A tryptophan at the very end of the target chain offers a binder a broad aromatic surface to pack against. The target is a PA domain-containing protein, and the site also takes in an acidic loop and a helix bearing both basic and nonpolar side chains.

Target sequence: MVMKKQPTDIIYSFILYTFHLSSYVVLTYGGANTLHLMDGTSTAEIINGDIFFEIVDPVELEYTYRIRPAKDFGAPFNESFHVKNIPLVPVNPRYGCKAPDNLDDVEGNVAFVERGECSFKTKCIVAEKAGAKAVIISDIDHSSEDYFIEMIDDNTNEEVNIPAAYLMGKNGLMIMKTLQRLNRNYAIINLPVNLTFTPVHKMNQPPWLGW

Starting design, a 94-residue minibinder: MELEELLQKLKQAIFDPAEYAKENGRTEEELRALAEALYRKGKEEGKSEREIYQRVAYLLYMADDPEELARLREFLGVPPLTEEERRRDRALSA

Modelled complex:
């Protein structure tokens, strides 16, 4: 059955198309406003949805760090998620593929997990079962040039009900190396911190991202 | 805080800079010279004692990374490495 289109239907279709395009352009334009930094720090794009945490202890790591939430799994970092002065705890074993030996440190805190050996979702399920409030995953053995890994679902039926995010580049290595040298088992963090209106040069970024 | 006090604080909290230099094929004199340059630059820029400590601690943590140290020397405006020092750094990267 073919329905005859009226001129008003064409106009509505055009209006909806332009509204959708307008909405898409705004999101794209907003993403374009976070274009590569031109001073040689354009190593990773800031995109809509990236969030920040800060380390408040130890002083050697007292900077602001950008993380990217998981794409297809995990709870959202919504308006109600806010943790302050909470341990960021490297799990043991490092890959977080099985229950942590340091369960007492992980429970109620933020788990810090190395990429590798199992899926991102498995790491989050393990951390959630250990009582973690959130998971930060990083590639500690590889100095990936300042790009984010998109954490995607492994298509298993298990659900992750805590937030999860990826920490890019050298940040994971530097945090782990510094904690080890200090003989510390964890850092203390605030997650998230709101930098929406903070100019890039005032974000207190780590020195290893650029001199 | 004075540079010697800062270096003593690092030694007490983290590691002995002389041992770290030796472990990484650096001289203590080289690392101390870079630490002094960082300290003076931070003071000239009006950085807080905490910020200066963070910069100096980063240097001593990453003394095993010749590329990072090369960037740091450029940032500080210190003379380029001698050929002997460049050979040492290439050996450390191997």
């Amino acid at each position: 059955m073919v329905m005859k289109k009226q001129p008003t239907d064409i106009i509505y279709s055009f209006i909806l198309y332009t509204f959708h395009l307008s909405s898409y352009v705004v999101l794209t334009y907003g993403g374009a406003n976070t274009l590569h930094l031109m001073d040689g720090t354009s190593t990773a794009e800031i995109i809509n949805g990236d969030i920040f945490f800060e380390i408040v202890d130890p002083v050697e790591l007292e900077y602001t760090y950008r993380i990217r939430p998981a794409k297809d799994f995990g709870a959202p970092f919504n308006e109600s998620f806010h943790v302050k002065n909470i341990p960021l705890v490297p799990v043991n074993p490092r890959y977080g593929c099985k229950a942590p030996d340091n369960l007492d440190d992980v429970e109620g805190n933020v788990a810090f997990v190395e990429r590798g050996e199992c899926s991102f979702k498995t790491k989050c399920i393990v951390a959630e079962k250990a009582g973690a409030k959130a998971v930060i995953i990083s590639d500690i053995d590889h100095s990936s040039e300042d790009y984010f890994i998109e954490m995607i679902d492994d298509n298993t039926n298990e659900e992750v009900n805590i937030p999860a995010a990826y920490l890019m580049g050298k940040n994971g290595l530097m945090i782990m190396k510094t904690l080890q040298r200090l003989n510390r088992n964890y850092a203390i963090i605030n997650l998230p911190v709101n930098l929406t209106f903070t100019p890039v040069h005032k974000m207190n970024q780590p020195p290893w991202l650029g001199w | 805080m004075e540079l010697e006090e800062l270096l003593q604080k690092l030694k007490q909290a983290i590691f002995d800079p002389a041992e770290y230099a030796k472990e990484n094929g650096r001289t203590e004199e080289e690392l101390r010279a870079l630490a002094e340059a960082l300290y003076r630059k931070g003071k000239e820029e009006g950085k807080s004692e905490r910020e200066i400590y963070q910069r100096v601690a980063y240097l001593l943590y990453m003394a095993d990374d010749p590329e990072e140290l090369a960037r740091l020397r450029e940032f500080l405006g210190v003379p380029p490495l001698t050929e002997e020092e460049r050979r040492r750094d290439r050996a450390l990267s191997a």

All structures and binding changes described here are computed predictions, not measurements. Each round edits the running best, initially the starting design, and edits carry forward only when the variant ranks higher.

## Round 1: positions 54 and 68

The edits are Q to R at position 54 and E to G at position 68. Binder Q54 hydrogen-bonds to the backbone of target V59 and E62 and lies against Y63, while binder E68 forms a salt bridge with target K170. The variant is predicted to lose affinity for the target. It has no reliably modelled pose, and the loss cannot be assigned to either edit alone.

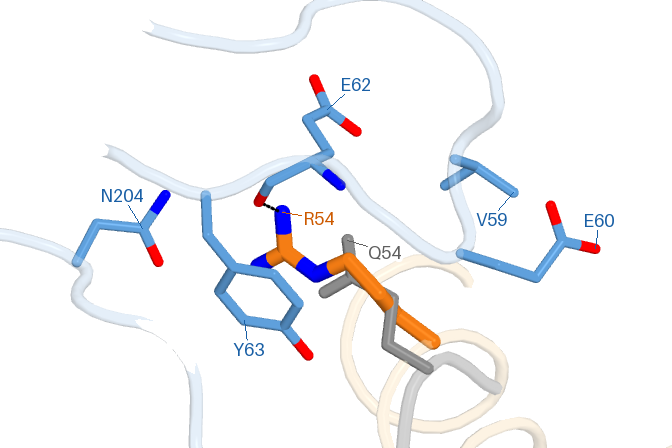
Q to R at position 54, with the old side chain in gray, the new one in orange and target V59, E60, E62, Y63 and N204 in blue. The close-ups each come from a single predicted structure, whose polar contacts are dashed; the text goes by what most predictions agree on, which may be fewer bonds.

## Round 2: position 50

R to E at position 50 replaces an arginine that rests on target V59 and forms a salt bridge with target E62. With glutamate in place, predicted binding is weaker than for the running best. The binder's placement becomes uncertain, plausibly because attraction to the acidic loop turns into repulsion.

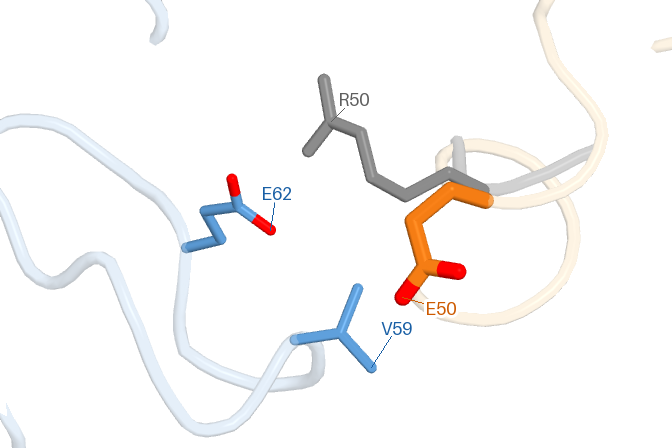
R to E at position 50, overlaid on the earlier pose, with target V59 and E62.

## Round 3: position 72

L to A at position 72 shortens a side chain touching target W211. After this edit, the computed affinity is about the same. Alanine still reaches the tryptophan, joined by binder L38 and R55, while binder Y20 leaves target R181. The added packing may compensate for the smaller residue.

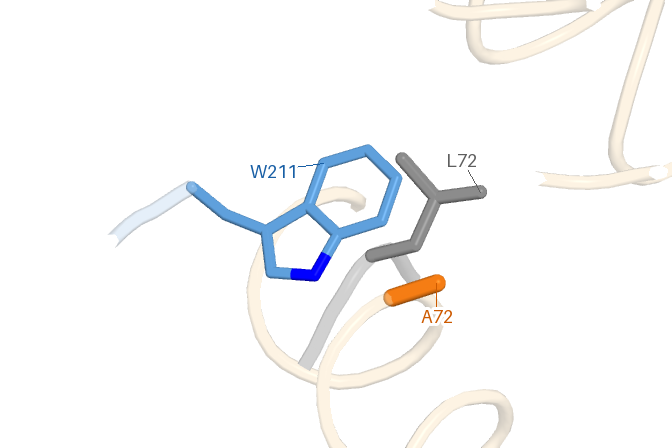
L to A at position 72, beside target W211.

## Round 4: position 20

Y to D at position 20 removes a ring that lies against target R181. In the prediction, this seems to hurt binding, and no dependable pose emerges. Although aspartate could in principle pair with arginine, it may be too short and polar to replace the ring's packing.

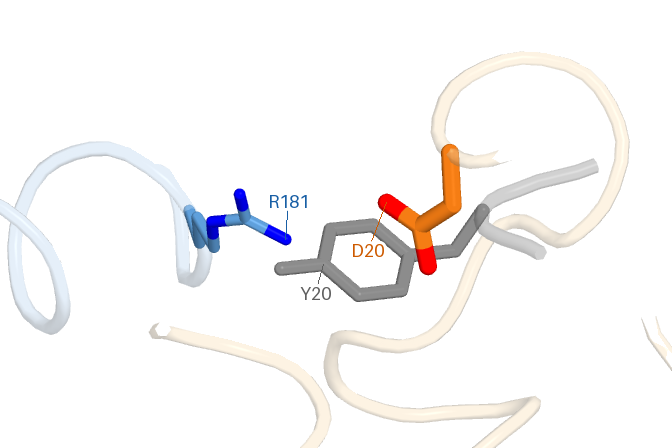
Y to D at position 20, with target R181.

## Round 5: position 61

The edit is Y to V at position 61, in the binder's fourth helix. The tyrosine contacts target E60, T178 and R181, and its backbone hydrogen-bonds to target K177. Swapping in valine is expected to make a far stronger binder, and this variant becomes the running best.

The pose shifts, seating valine against target M174, K177, T178 and R181, with the backbone hydrogen bond now going to R181. Binder R55 reaches target W211 and binder M62 reaches target L173, while binder Y53 and Q54 give up their packing against target V59. A compact nonpolar side chain probably lets the helices fit together better than the bulky ring does.

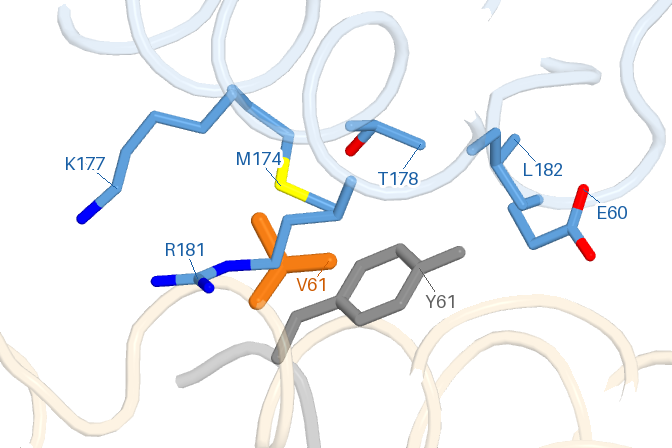
Y to V at position 61, among target E60, M174, K177, T178, R181 and L182.

## Round 6: position 64

D to V at position 64 alters a loop residue that now forms salt bridges with target K177 and R181. The variant is predicted to lose a great deal of affinity. No trustworthy pose results, but the likely cost is the missing negative charge beside this basic patch.

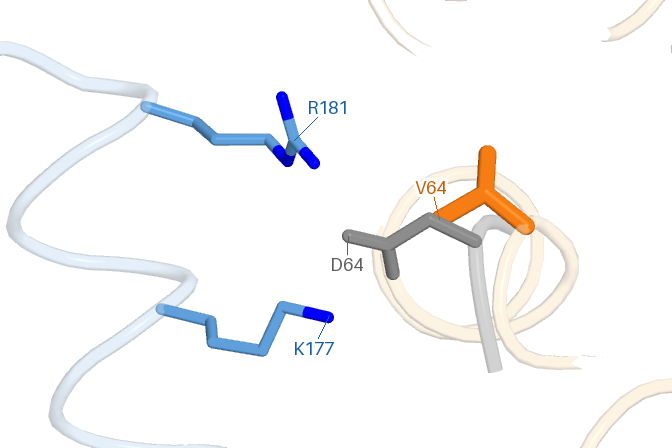
D to V at position 64, overlaid on the earlier pose, with target K177 and R181.

## Round 7: position 71

R to E at position 71 reverses the charge of a residue that touches target W211 and sits near the similarly charged target K170. With glutamate in place, modelled binding is about the same as for the running best. The new residue finds no steady partner, binder V61 stops packing against target R181, and binder M62 leaves target L173. Relief of repulsion may offset the lost packing.

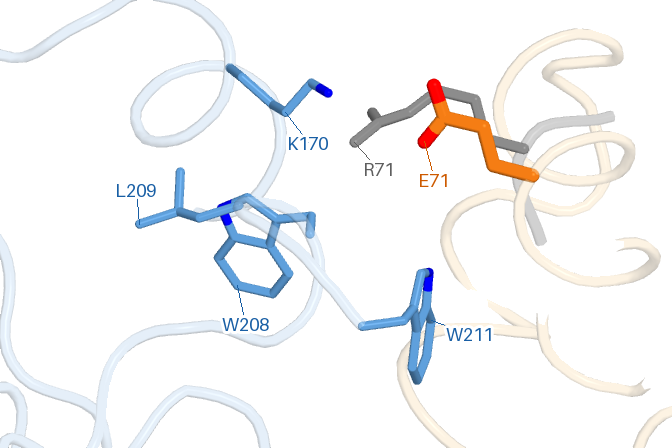
R to E at position 71, with target K170, W208, L209 and W211.

## Round 8: positions 57 and 64

A to Y at position 57 accompanies D to W at position 64. The alanine touches target E60, and the aspartate pairs with target K177 and R181. After these edits, predicted affinity is much lower.

The tyrosine keeps the contact with target E60 and hydrogen-bonds to target T178, but the tryptophan holds no lasting contact, and binder V61 and M62 lose some packing on the target helix. Losing the aspartate could suffice, as in round 6, though crowding at position 57 may contribute.

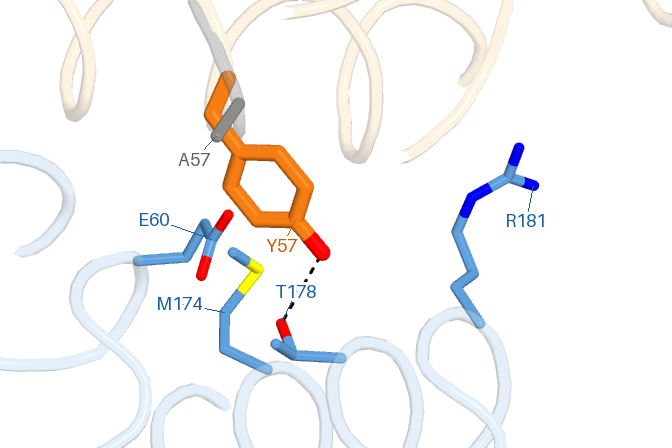
A to Y at position 57, with target E60, M174, T178 and R181.

## Round 9: positions 53 and 57

The edits are Y to V at position 53 and A to E at position 57. Both original residues lie against target E60, and the tyrosine also hydrogen-bonds to it. Together they seem to hurt predicted binding badly, and the binder cannot be placed with confidence. Valine cannot supply that hydrogen bond and glutamate may repel the target's acid, but these effects are not separated.

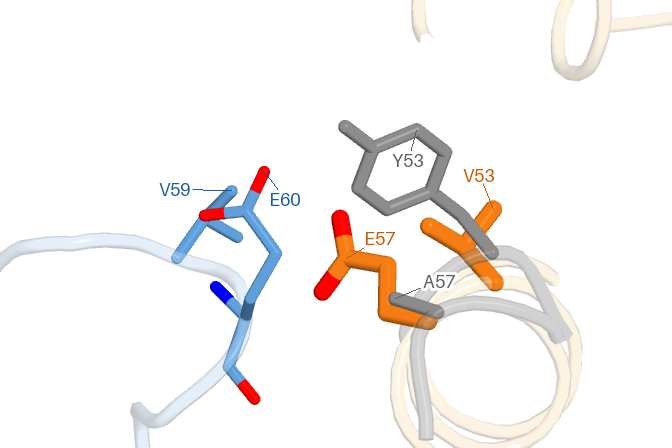
Y to V at position 53 and A to E at position 57, overlaid on the earlier pose, with target V59 and E60.

## Round 10: position 20

Y to I at position 20 exchanges the ring against target R181 for a branched aliphatic group. Swapping in isoleucine is predicted to give a stronger binder, and the edit carries forward.

Isoleucine keeps that contact, and binder F15 gains one with target E60. Binder I14 and V61 stop packing against target R181, and V61 also leaves target T178, so the contacts do not clearly explain the gain. Read with round 4, it suggests a preference for nonpolar packing along the arginine.

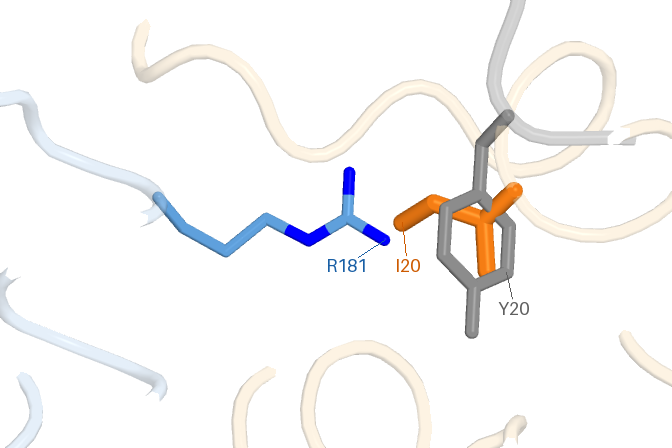
Y to I at position 20, beside target R181.

## Round 11: position 75

F to E at position 75 replaces an aromatic neighbour of target W211. The variant is expected to lose affinity sharply. Glutamate still touches the tryptophan, so the cause is probably chemical: a carboxylate is costly to shield from water and a poor partner for the ring's face.

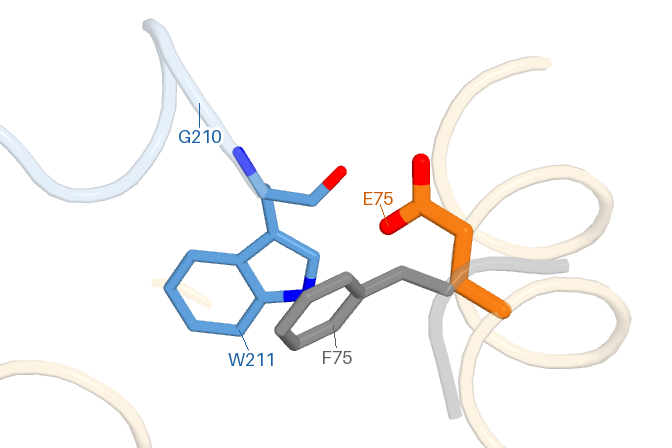
F to E at position 75, with target G210 and W211.

## Round 12: positions 61 and 68

V to A at position 61 is combined with E to K at position 68. The valine contacts target M174 and K177, and the glutamate pairs with target K170. With both edits in place, computed binding is far weaker than for the running best, and the pose is unresolved. Alanine may underfill the space, lysine may repel target K170, or both.

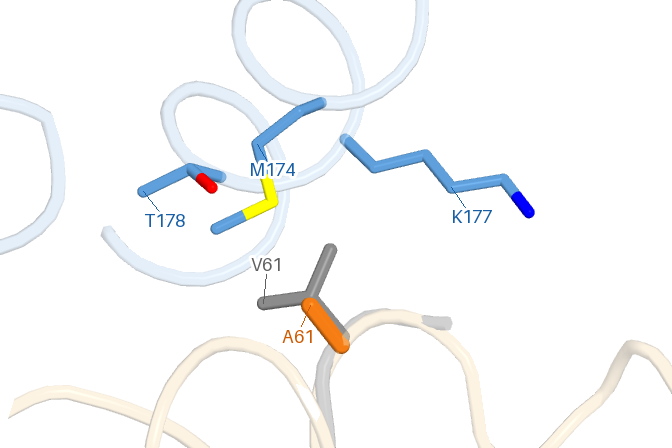
V to A at position 61, overlaid on the earlier pose, with target M174, K177 and T178.

## Round 13: position 50

R to K at position 50 changes the residue that touches target V59 and pairs with target E62. After the edit, predicted affinity is essentially the same. Lysine preserves both interactions, which, alongside round 2, suggests that positive charge matters more here than the group carrying it.

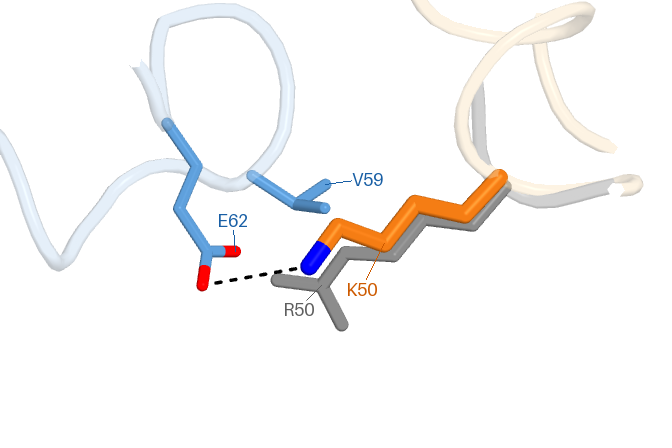
R to K at position 50, with target V59 and E62.

## Round 14: position 14

I to G at position 14 removes a loop side chain resting on target L182. This seems not to matter for modelled binding. Glycine only grazes target R181, so the isoleucine's contact probably contributes little.

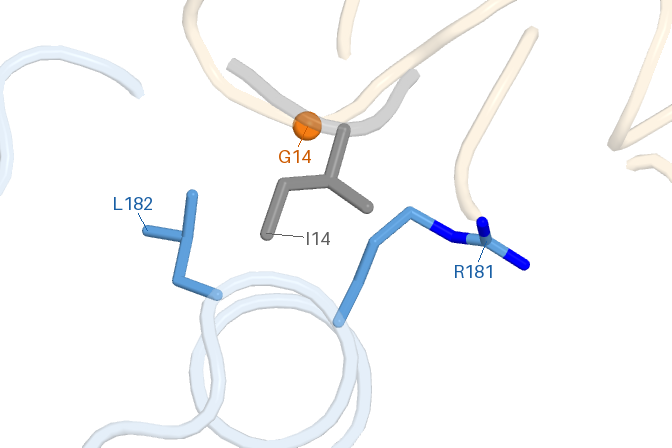
I to G at position 14, with target R181 and L182.

## Round 15: positions 14 and 68

I to G at position 14 now comes with E to A at position 68. The isoleucine touches target L182, and the glutamate forms a salt bridge with target K170. Swapping in both is expected to leave a stronger binder, which becomes the running best.

Glycine again only brushes target R181, and alanine has no stable target contact. However, binder V61 regains target T178, binder M62 meets target K170 and M174, and binder R71 no longer sits near the like charge of target K170. Since the glycine alone is neutral, the alanine appears responsible, at least in this pairing, perhaps by letting its neighbours settle more favorably.

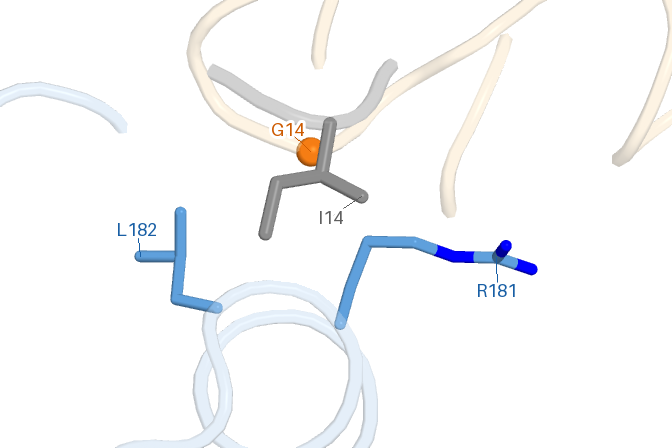
I to G at position 14 in the double variant, with target R181 and L182.

## Round 16: position 75

F to L at position 75 substitutes an aliphatic side chain for the ring against target W211. The variant is predicted to lose affinity. Leucine retains the contact and binder Q54 gains a hydrogen bond to target Y63, but binder M62 leaves target K170 and L173, and binder D65 loses its salt bridge to target K170. With round 11, this suggests that the ring's size or aromatic character matters beyond being nonpolar.

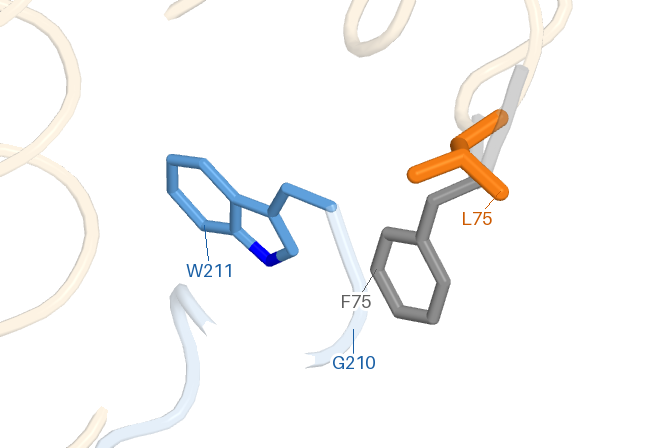
F to L at position 75, with target G210 and W211.

## Round 17: position 53

Y to Q at position 53 replaces the tyrosine that lies against target E60 and hydrogen-bonds to it. With glutamine in place, predicted binding is weaker than for the running best. Glutamine makes no persistent contact, binder M62 stops packing against target K170, and binder E67 loses its salt bridge to that lysine. The rigid ring probably positions a hydrogen-bond donor in a way the shorter, flexible amide cannot.

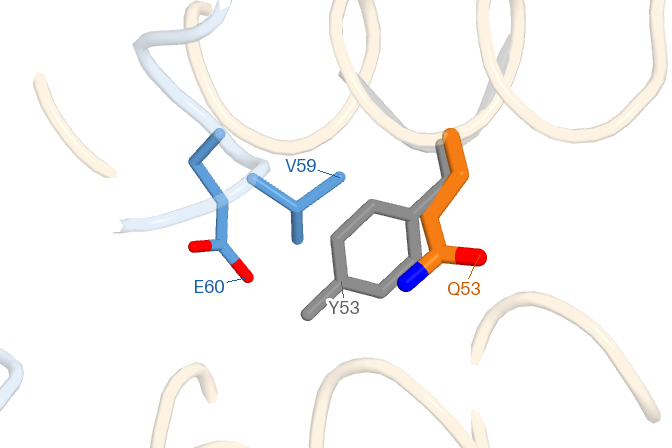
Y to Q at position 53, with target V59 and E60.

## What the target wants from a binder

The best design overall is that of round 15, with a confidently modelled interface and far stronger predicted binding than the start. It carries I to G at position 14, Y to I at position 20, Y to V at position 61 and E to A at position 68.

Final sequence: MELEELLQKLKQAGFDPAEIAKENGRTEEELRALAEALYRKGKEEGKSEREIYQRVAYLLVMADDPEALARLREFLGVPPLTEEERRRDRALSA

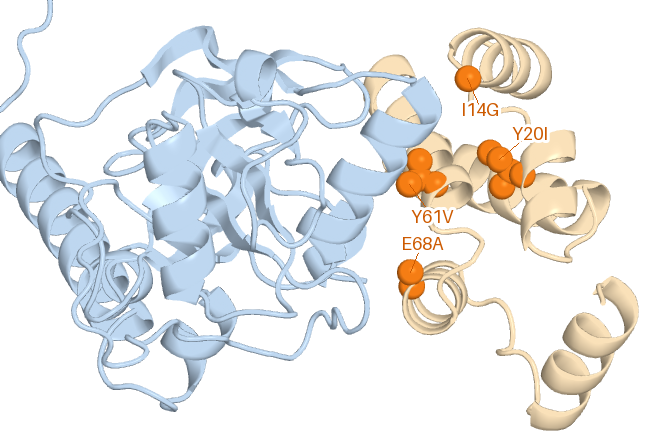
The final complex, with the target in pale blue, the binder in pale orange and side chains that differ from the start as orange spheres.

The predictions favor an interface centred on the binder's fourth helix. Against the target helix, they prefer a compact nonpolar valine to tyrosine at position 61, flanked by binder Y58 and M62, neither of which is varied. At position 20, facing target R181, isoleucine ranks above tyrosine, and aspartate below it. Beside target W211 they favor aromatic phenylalanine at position 75 over leucine and especially glutamate, whereas position 72 tolerates alanine.

Among polar contacts, the predictions favor arginine or lysine at position 50 for target E62, tyrosine at 53 for target E60, and aspartate at 64 for target K177. They argue against an acid at 50 or a nonpolar residue at 64. Keeping glutamine at 54 and a small residue at 57, and avoiding alanine at 61 or lysine at 68, rests only on paired edits. Not every contact appears worth preserving: position 14 can do without a side chain, and in that setting alanine at 68 is favored over a salt-bridging glutamate.